Researcher: The target is the phasin domain-containing protein from an unclassified Erythrobacter, and the binder is an antibody Fv. HC is the heavy chain, LC the light chain, and residues are counted straight along each chain.

Target sequence: MSALPPDDMRRLRQSAFAARHPIDSMIERWQAIAANSANVAKLAGLKDATSLHHPDAFVAALDQASEWQRELAWQGVEDIEALVQSGMAALDVLHARGQDPQVPAIALWRELDAAQRSVMTMLEAL

Starting design, the first template: VH: QVQLQQSGGGLVQPGGSMKIFCAASGFNFKHYAMDWVRQSPEKGLEWVAEIFPEFFGSETYYAESVKGRFTITRDDSKSRMSLQMNSLRAEDTGIYYCSGAINGITYWGQGTTVTVSS VL: DIQLTQTPLSLPVSLGDQASISCRSSQSLEYSTEDVRFHWYLQKPGQSPKLLIYKASNRASGVPDRFSGSGSGTDFTLKISSVEAEDLGVYFCSQYYKDWTFGGGTKLEIK

Here is the predicted structure of the unmutated complex.
């Protein structure tokens, strides 16, 4: 049985990660998260909210990330997607109950922004 | 996976008070609204109260039948919620469930029996 | 409040029979063709309710394909194509828009 070179072991581990968590799927999901966060910012009246969630920054960070960072980022992406779903459902309920949704939309946007920054900080840790 | 573990309950006299609890695990509790639903043979399933996440300001809503007597609270750092029930009446007797919709799936606790009887 | 009227209250069947349960809402529950805020739950003896069908026609994970839901607007139906012993229990319809309300339940009884 021949031992694989260190670069081949890195490629095999990266390939196993890609099979579980496709990199292109993560990029598309991050883009959807950013789009949904922008929609929440609109509801919140935050027209000047800058895009700290540029897809290019995420792609660059993910490309440089270790296997463990990519695994944690995958979990973070799942958590943020769930927050988008649950937060938008909450805004719908509050609106149906006759409340102005702007105040809770600001709260949701801040929570989404904090979660996205946490993922980026983790991916960029050296 | 997702688990909602309930505690508290039992027998109480009319006019008395009781607190029941729900502990959550297997999901990020702080991001979800949580509910209490009760069940009795006479009224079936009846929504009781709802509390929104702390980041939303922990907004609360109550069924008219319990408003002013029941208080729902949550502690997101401990993944717990509770229901304080005051001025209890015989009609409050039933099985109380905590519930939440996690990723579009409604989960229910195991139920806590509250019996209001003299 | 949105009232849900569920029929029948009791449904005795033989194993292998088809079963049909109806639920009528006092108001339309259609918010779009893809957003029907109507669900079915099954409560087996001694257990808490469990999601069976969501958004009128979608089976929850692990629910056999003998269960199907249909309907829109105010009229909804749950069908079981071939009743099995494990289907015993009480079926509840439910809606959640600005309030959360439930049907009165249908007890499925197997002879």
């Amino acid at each position: 049985m021949s031992a694989l070179p260190p670069d081949d072991m890195r490629r095999l581990r990266q390939s196993a990660f890609a099979a579980r968590h496709p990199i292109d799927s993560m990029i598309e999901r991050w883009q959807a998260i950013a789009a949904n966060s922008a929609n929440v910012a609109k509801l919140a009246g935050l027209k000047d909210a800058t895009s700290l969630h540029h897809p290019d920054a995420f792609v660059a960070a993910l490309d440089q990330a270790s296997e463990w960072q990519r695994e944690l980022a995958w979990q973070g992406v799942e958590d943020i997607e769930a927050l988008v779903q649950s937060g938008m459902a909450a805004l719908d309920v509050l609106h149906a109950r006759g409340q102005d949704p702007q105040v809770p939309a600001i709260a949701l946007w801040r929570e989404l922004d904090a979660a996205q920054r946490s993922v980026m900080t983790m991916l960029e840790a050296l | 996976q997702v688990q909602l573990q309930q505690s508290g309950g039992g027998l109480v006299q009319p006019g008395g008070s009781m607190k029941i609890f729900c502990a959550a695990s297997g999901f990020n509790f702080k991001h979800y609204a949580m509910d209490w639903v009760r069940q009795s043979p006479e009224k079936g399933l009846e929504w009781v109260a709802e509390i929104f996440p702390e980041f939303f300001g922990s907004e609360t809503y109550y069924a008219e039948s319990v408003k002013g007597r029941f208080t729902i609270t949550r502690d997101d750092s401990k993944s717990r919620m509770s229901l304080q029930m005051n001025s209890l009446r015989a009609e409050d007797t039933g099985i109380y469930y905590c519930s939440g919709a996690i990723n579009g799936i409604t989960y229910w606790g195991q139920g806590t029996t509250v019996t209001v009887s003299s | 409040d949105i009232q849900l009227t569920q029929t029948p209250l009791s449904l005795p069947v033989s194993l292998g029979d088809q079963a049909s349960i109806s639920c009528r809402s006092s108001q339309s529950l259609e918010y779009s063709t893809e957003d029907v805020r109507f669900h079915w739950y099954l409560q087996k003896p001694g257990q808490s309710p469990k999601l069976l069908i969501y958004k009128a026609s979608n089976r929850a994970s692990g629910v056999p394909d003998r269960f199907s839901g249909s309907g829109s607007g105010t009229d909804f139906t749950l069908k079981i194509s071939s009743v099995e012993a494990e289907d015993l229990g009480v079926y509840f319809c439910s809606q959640y828009y600005k309030d959360w309300t439930f049907g009165g339940g249908t007890k499925l009884e197997i002879k």

Every structure here, and every change in binding, is a computational model's prediction; none of it has been observed in an experiment.

Researcher: Is this binder improved by HC Glu50→Ser + HC Phe52→Tyr + HC Phe56→Tyr?

Modeller: It appears not; predicted binding worsens by a large margin, and the template stays. All three positions are in CDR-H2. In the template, HC Glu50 forms a salt bridge with target Arg97, HC Phe52 packs against target Ala90, Val93 and Leu94, and HC Phe56 lies against target Ala90, Leu91, Pro104 and Leu108. With the substitutions, the model no longer settles on a trustworthy placement, so there are no new contacts to read. One likely factor is that serine has no charge to offer Arg97, but the three changes can't be separated.

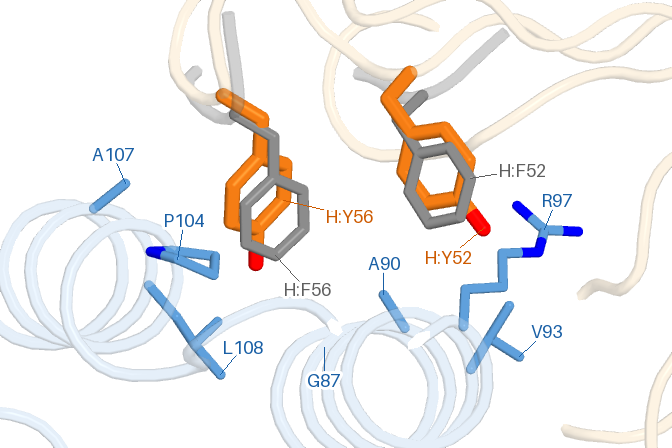
HC Phe56→Tyr and HC Phe52→Tyr laid onto the earlier design's pose, with the old side chains gray, the new ones orange and target residues including Ala90, Val93, Pro104 and Leu108 blue. The close-ups each come from a single predicted structure, whose polar contacts are dashed; the text goes by what most predictions agree on, which may be fewer bonds.

Researcher: If we swap in HC Phe56→Trp + LC Tyr97→Met, does the binder hold onto the target any differently?

Modeller: Yes, it is predicted to lose hold, and badly, so the template is unchanged. HC Phe56 fills a greasy patch around target Ala90, Leu91, Pro104 and Leu108, while LC Tyr97, in CDR-L3, packs on target Ala96. Neither replacement gets a reliable placement. Tryptophan is greasy too, so its larger size may be the trouble, but the methionine could equally be at fault.

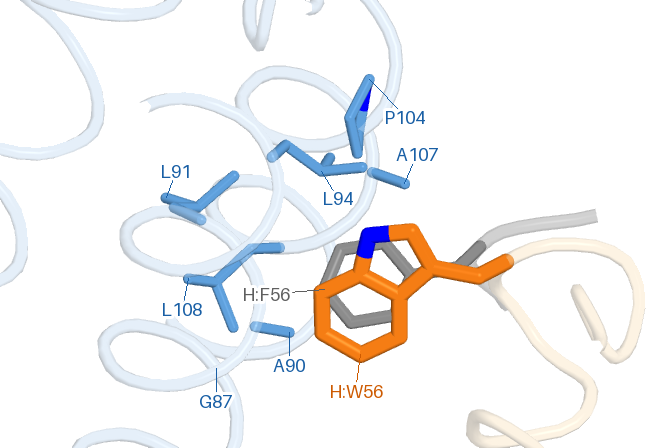
HC Phe56→Trp beside target residues including Ala90, Leu91, Pro104 and Leu108.

Researcher: HC Lys30→Arg: keep or toss, binding-wise?

Modeller: Toss; binding is predicted to worsen, plainly though not drastically. HC Lys30, in CDR-H1, only grazes target Glu111. Arginine keeps the positive charge and gains a modelled salt bridge with that same Glu111, which ought to look like progress. The contacts don't explain the decline. It is a useful caution that one more salt bridge need not mean a better predicted binder.

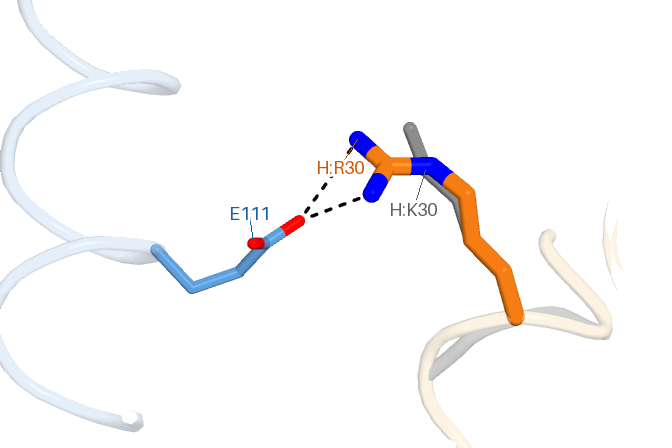
HC Lys30→Arg beside target Glu111.

Researcher: Assuming the LC Asp99→Tyr variant were built, would it beat the template at binding the target?

Modeller: Most likely, yes; the prediction is plainly better, and this design becomes the template. LC Asp99, in CDR-L3, has no steady contact with the target. Tyrosine there packs on target Arg97, and the neighbouring LC Lys98 now packs on Arg97 as well. HC Phe52 gives up its contact with target Val93. The gain probably comes from putting an aromatic ring against arginine's long side chain, where the aspartate was doing nothing visible.

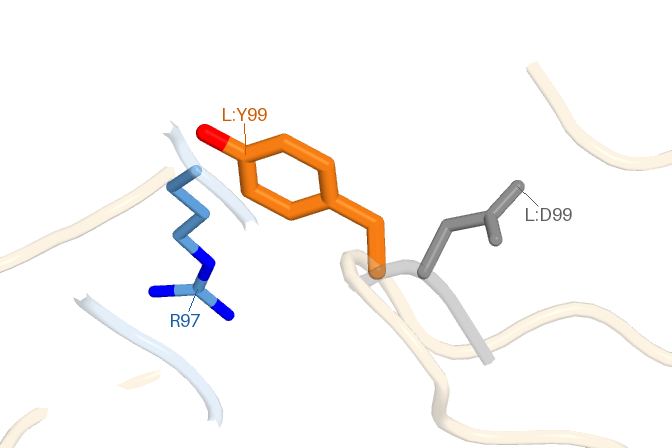
LC Asp99→Tyr beside target Arg97.

Researcher: Could you give me your verdict on HC Glu50→Arg + LC Arg37→His + LC Tyr99→Phe: a help, a hindrance, or neither?

Modeller: A hindrance, and a large one by prediction; the template stays. HC Glu50 holds target Arg97 through a salt bridge, and LC Tyr99 packs on that same arginine. LC Arg37, in CDR-L1, makes only marginal contact with target Asp92 and Val93 in this template. The new design has no dependable pose. An arginine at HC 50 would bring a like charge towards Arg97, which may account for much of the damage, though the other two changes aren't cleared.

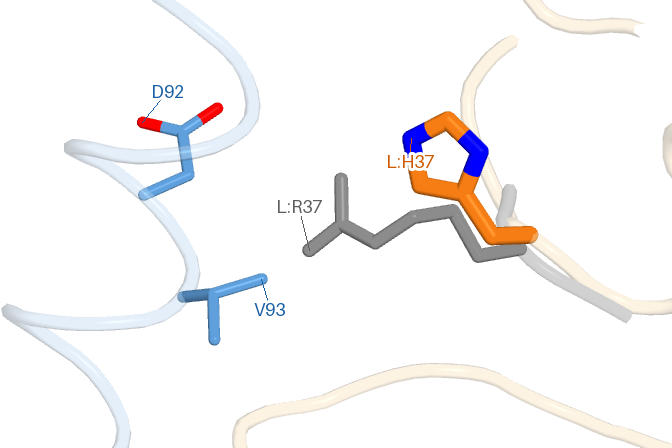
LC Arg37→His laid onto the earlier design's pose, beside target Asp92 and Val93.

Researcher: Is this binder improved by HC Ala33→Pro + LC Tyr31→Phe + LC Tyr96→Leu?

Modeller: It appears so; predicted binding is plainly better, and this is the new template. HC Ala33, in CDR-H1, goes from no steady contact to a proline that just brushes target Ser86. LC 31, in CDR-L1, touches nothing steadily before or after. LC Tyr96, in CDR-L3, packs on target Val93 and hydrogen-bonds to Arg97; leucine keeps the packing and drops the hydrogen bond. Elsewhere, LC Ser32 gains a hydrogen bond to target Asp92, LC Thr33 packs on Asp92, and LC Arg37 packs on Val93, while HC His31 loses its backbone hydrogen bond to Ser86. Leucine is a reasonable greasy partner for valine, but the credit belongs to the set.

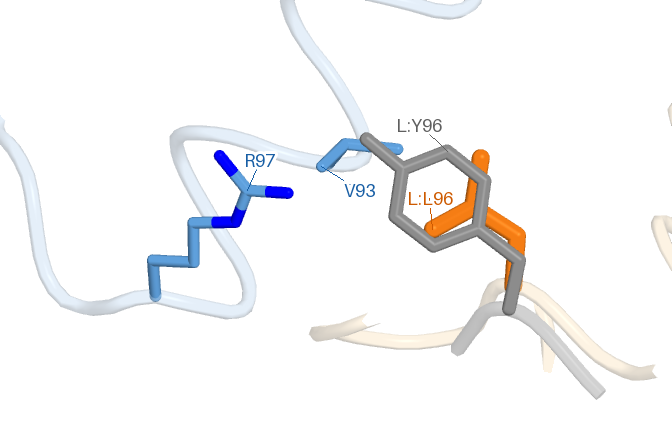
LC Tyr96→Leu beside target Val93 and Arg97.

Researcher: If we swap in HC Glu59→Leu, does the binder hold on any differently?

Modeller: Not really; the prediction is about the same, so the template stays. HC Glu59, in CDR-H2, has no steady contact. Leucine packs on target Leu94, greasy against greasy, and HC Phe56 picks up target Leu91. Against that, the light chain loses the contacts of LC Ser32 and LC Thr33 with Asp92, and of LC Arg37 with Val93. The gains and losses may simply cancel.

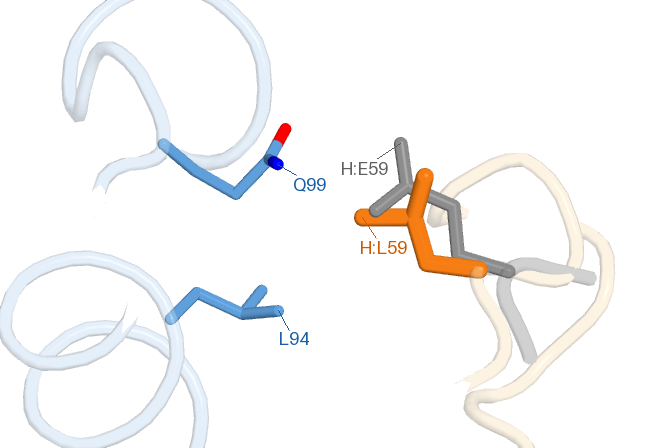
HC Glu59→Leu beside target Leu94 and Gln99.

Researcher: HC Glu50→Met + LC Ser32→Asp: keep or toss?

Modeller: Toss; binding is predicted to be far worse, and the template stands. HC Glu50 is again the salt-bridge partner of target Arg97, and LC Ser32 hydrogen-bonds to target Asp92. No credible pose survives the pair of changes. Methionine can't replace the lost negative charge, which is a plausible cause, but aspartate at LC 32 was changed at the same time.

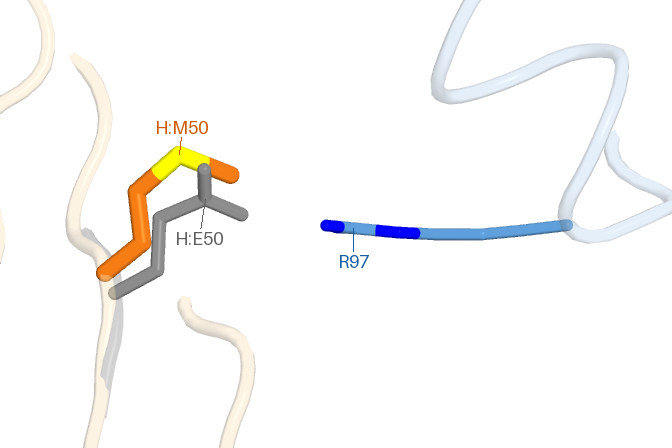
HC Glu50→Met laid onto the earlier design's pose, beside target Arg97.

Researcher: Assuming LC Asp35→Asn were built, would it beat the template?

Modeller: Probably not; the two are predicted to be about even, and the template is kept. LC Asp35, in CDR-L1, merely skims target Ala89. Asparagine packs on Ala89 and adds a hydrogen bond to target Asp92, which may be easier without a second negative charge there. LC Thr33 loses its packing on Asp92, however, and the extra contacts bring no computed advantage.

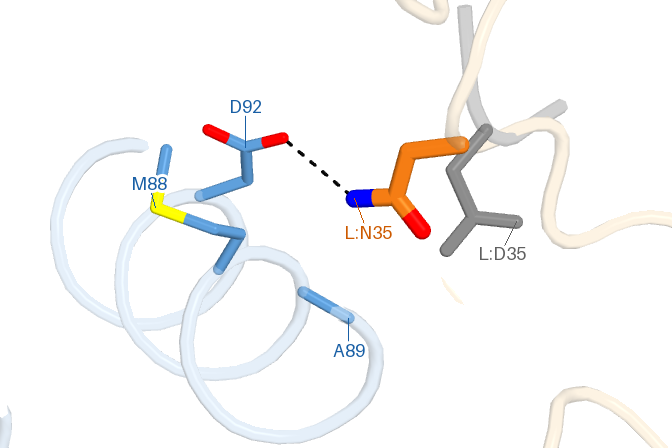
LC Asp35→Asn beside target Met88, Ala89 and Asp92.

Researcher: What's your verdict on HC Phe55→Asn + HC Asn103→Phe + LC Asp35→Tyr: a help, a hindrance, or neither?

Modeller: A hindrance, with a large predicted loss; the template stays. HC Phe55, in CDR-H2, packs on target Leu83, Ala107, Leu108 and Glu111. Asparagine keeps only a hydrogen bond to Glu111. HC Asn103, in CDR-H3, packs on target Ala82, whereas phenylalanine there scarcely reaches Ser86. LC Tyr35 does gain packing on target Gln85, Met88 and Ala89, but that doesn't rescue the design. Putting a small polar side chain where a large greasy one sat is the likeliest cause, though it isn't isolated.

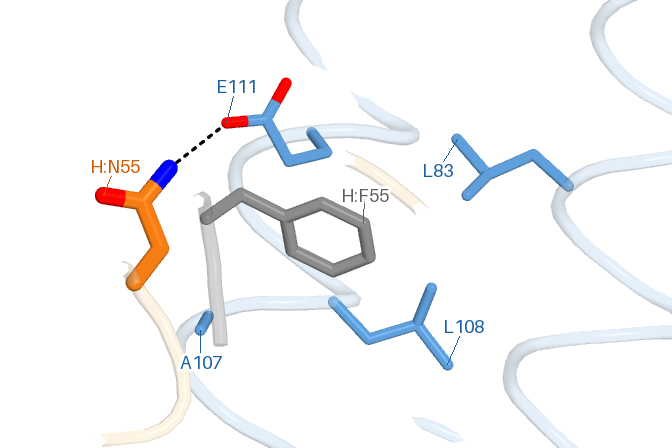
HC Phe55→Asn beside target Leu83, Ala107, Leu108 and Glu111.

Researcher: Is this binder improved by HC Tyr32→His + HC Asn103→Arg?

Modeller: It appears so; the prediction is plainly better, and this design takes over as the template. HC Tyr32, in CDR-H1, packs on target Ser86; histidine packs on Ala82 and Ser86 and hydrogen-bonds to Ser86. HC Asn103 packs only on Ala82. Arginine keeps that, packs on target Glu78, hydrogen-bonds to Glu78's backbone, and forms salt bridges with Glu78 and Glu81, despite sitting near the like-charged Arg29. HC Ala101 also gains a backbone hydrogen bond to Ser86. A positive charge suits this acidic patch, so HC Arg103 probably contributes, but the two substitutions were never tested apart.

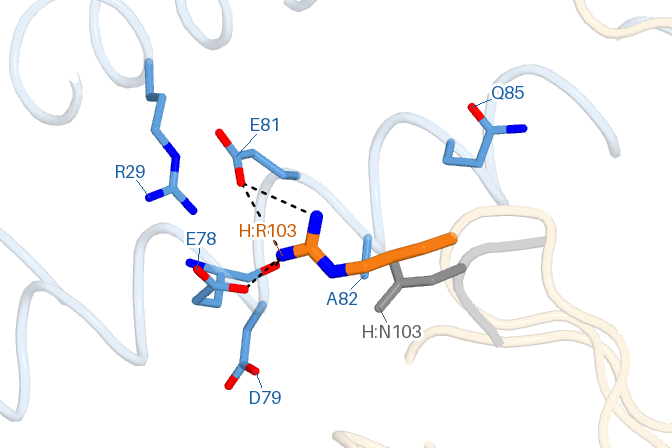
HC Asn103→Arg beside target residues including Arg29, Glu78, Glu81 and Ala82.

Researcher: If we swap in LC Arg37→Tyr, does anything change?

Modeller: Not really; predicted binding is about the same, and the template remains. LC Arg37 now packs on target Asp92 and forms a salt bridge with it. Tyrosine still packs there and replaces the salt bridge with a hydrogen bond. HC Arg103 loses its packing on Glu78, and LC Leu96 its packing on Val93. Apparently a polar group able to hydrogen-bond to Asp92 can stand in for the full charge.

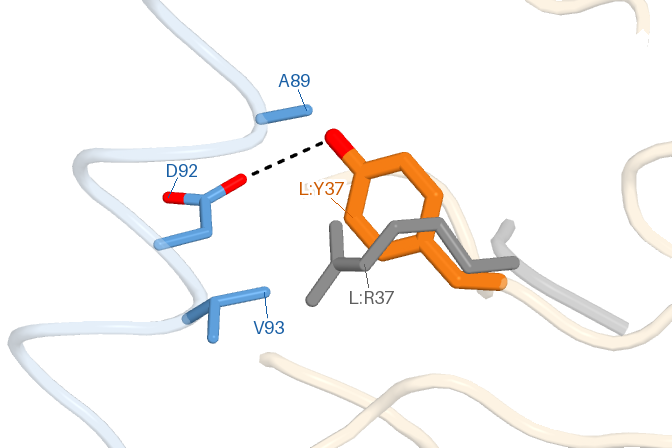
LC Arg37→Tyr beside target Ala89, Asp92 and Val93.

Researcher: LC Thr33→Lys: keep or toss?

Modeller: Either; binding is predicted to be essentially unaffected, so the template is left as it is. LC Thr33, in CDR-L1, has only a marginal contact with target Asp92, and lysine has no steady contact at all. Lysine's positive charge might have been expected to find Asp92, but the model shows no such pairing. With so little contact on either side of the change, a flat result is unsurprising.

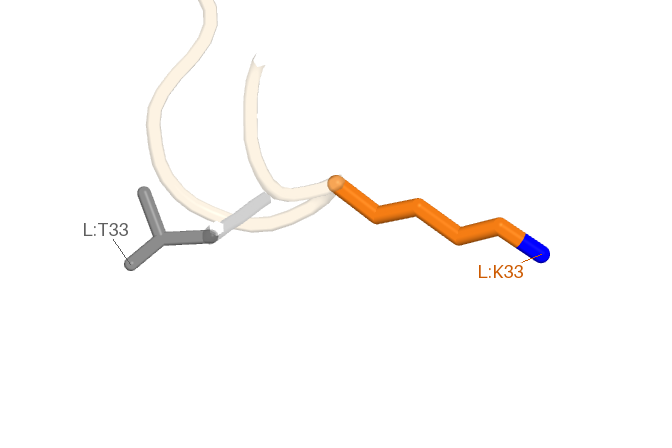
LC Thr33→Lys, with the old binder laid onto the new pose and no target residue close enough to be drawn.

Researcher: Assuming HC Phe52→Tyr + HC Arg103→Ala + LC Arg37→Ser were built, would it beat the template?

Modeller: Probably not; it is predicted to fall far short, and the template holds. HC Phe52 packs on target Ala90 and Leu94, HC Arg103 reaches Glu78 and Glu81 through salt bridges, and LC Arg37 does the same with Asp92. The variant has no pose worth trusting. Two positive charges facing acidic target residues disappear together, which is a likely contributor, but the share of each substitution is unknown.

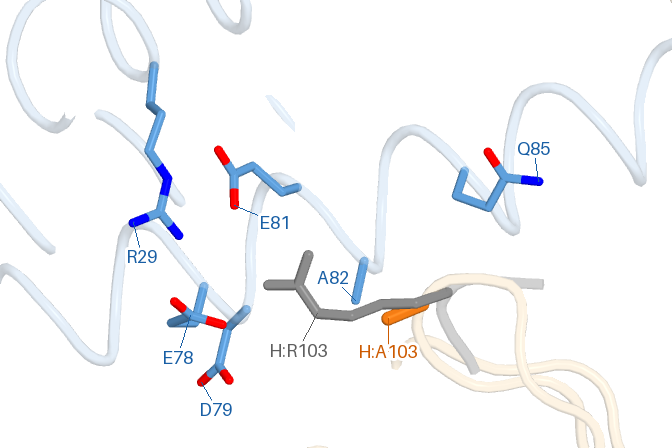
HC Arg103→Ala laid onto the earlier design's pose, beside target residues including Arg29, Glu78, Glu81 and Ala82.

Researcher: And HC His32→Ser + HC Glu50→Trp + LC Leu96→Thr: a help, a hindrance, or neither?

Modeller: A hindrance, again with a large predicted drop; the template stays. HC His32 packs on target Ala82 and Ser86 and hydrogen-bonds to Ser86, HC Glu50 pairs with Arg97, and LC Leu96 packs on Val93. None of the replacements is placed with confidence. Tryptophan is bulky and uncharged, so it can't keep the salt bridge to Arg97, which may be the main loss.

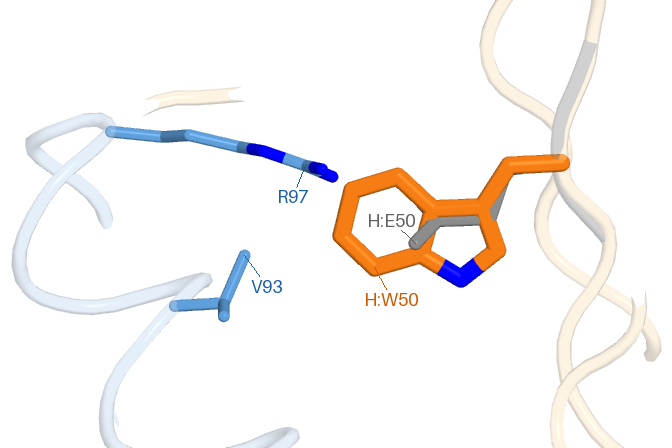
HC Glu50→Trp laid onto the earlier design's pose, beside target Val93 and Arg97.

Researcher: Is this binder improved by HC Lys30→Gln + HC Phe56→Tyr + LC Leu96→Asn?

Modeller: It appears not; predicted binding is plainly worse, and the template is unchanged. HC Lys30's faint contact with target Glu111 vanishes. HC Tyr56 still packs on Pro104 and Leu108 and gains Ala107, but loses Ala90. LC Asn96 hardly meets Val93. HC His31 gains a backbone hydrogen bond to Ser86, while HC His32 and HC Ala101 lose theirs to the same residue. HC Arg103 is also no longer close to Arg29. Polar asparagine is a poor match for valine, which may be part of the cost.

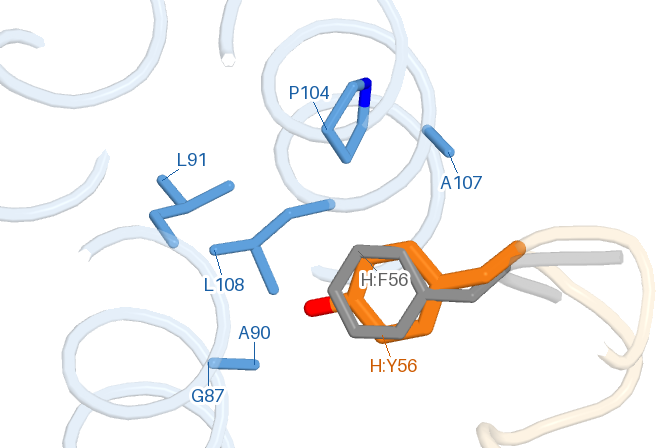
HC Phe56→Tyr beside target residues including Ala90, Leu91, Pro104 and Leu108.

Researcher: Which design is the overall best, then?

Modeller: The template that came from HC Tyr32→His + HC Asn103→Arg. It also carries LC Asp99→Tyr and HC Ala33→Pro + LC Tyr31→Phe + LC Tyr96→Leu, and it is predicted to bind far better than the starting design.

Final design: VH: QVQLQQSGGGLVQPGGSMKIFCAASGFNFKHHPMDWVRQSPEKGLEWVAEIFPEFFGSETYYAESVKGRFTITRDDSKSRMSLQMNSLRAEDTGIYYCSGAIRGITYWGQGTTVTVSS VL: DIQLTQTPLSLPVSLGDQASISCRSSQSLEFSTEDVRFHWYLQKPGQSPKLLIYKASNRASGVPDRFSGSGSGTDFTLKISSVEAEDLGVYFCSQLYKYWTFGGGTKLEIK

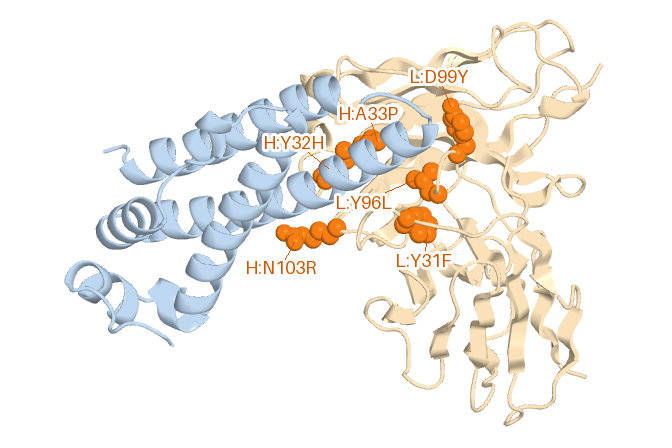
The whole final complex, with the target pale blue, the binder pale orange, and the side chains that differ from the start shown as orange spheres.

Researcher: What does this target want from a binder?

Modeller: The predictions favor a greasy centre with charges matched around it.

At the centre, HC 52, 55 and 56 favor phenylalanine, against target residues such as Leu83, Ala90, Leu94 and Leu108. Every design that changed one of them is predicted to be worse, though always alongside other substitutions. LC 96 favors a greasy side chain against Val93: leucine came in with a winning set, and the polar replacements appeared only in losing ones.

For charge, keep glutamate at HC 50 to pair with Arg97. Serine, arginine, methionine and tryptophan all sit in designs predicted to be far worse, never alone. Arginine at HC 103 suits Glu78 and Glu81. At LC 37, facing Asp92, arginine and tyrosine look equally good. An aromatic residue at LC 99, packed on Arg97, has the clearest support, because tyrosine was tested there by itself.

HC 59 and LC 33 look tolerant, as does LC 35 towards asparagine. Leave HC Lys30 alone: arginine is predicted to hurt there, for no visible reason.

Avoid removing the charge at HC 50, trading the central phenylalanines for polar or differently sized residues, and judging a substitution by its new contacts alone.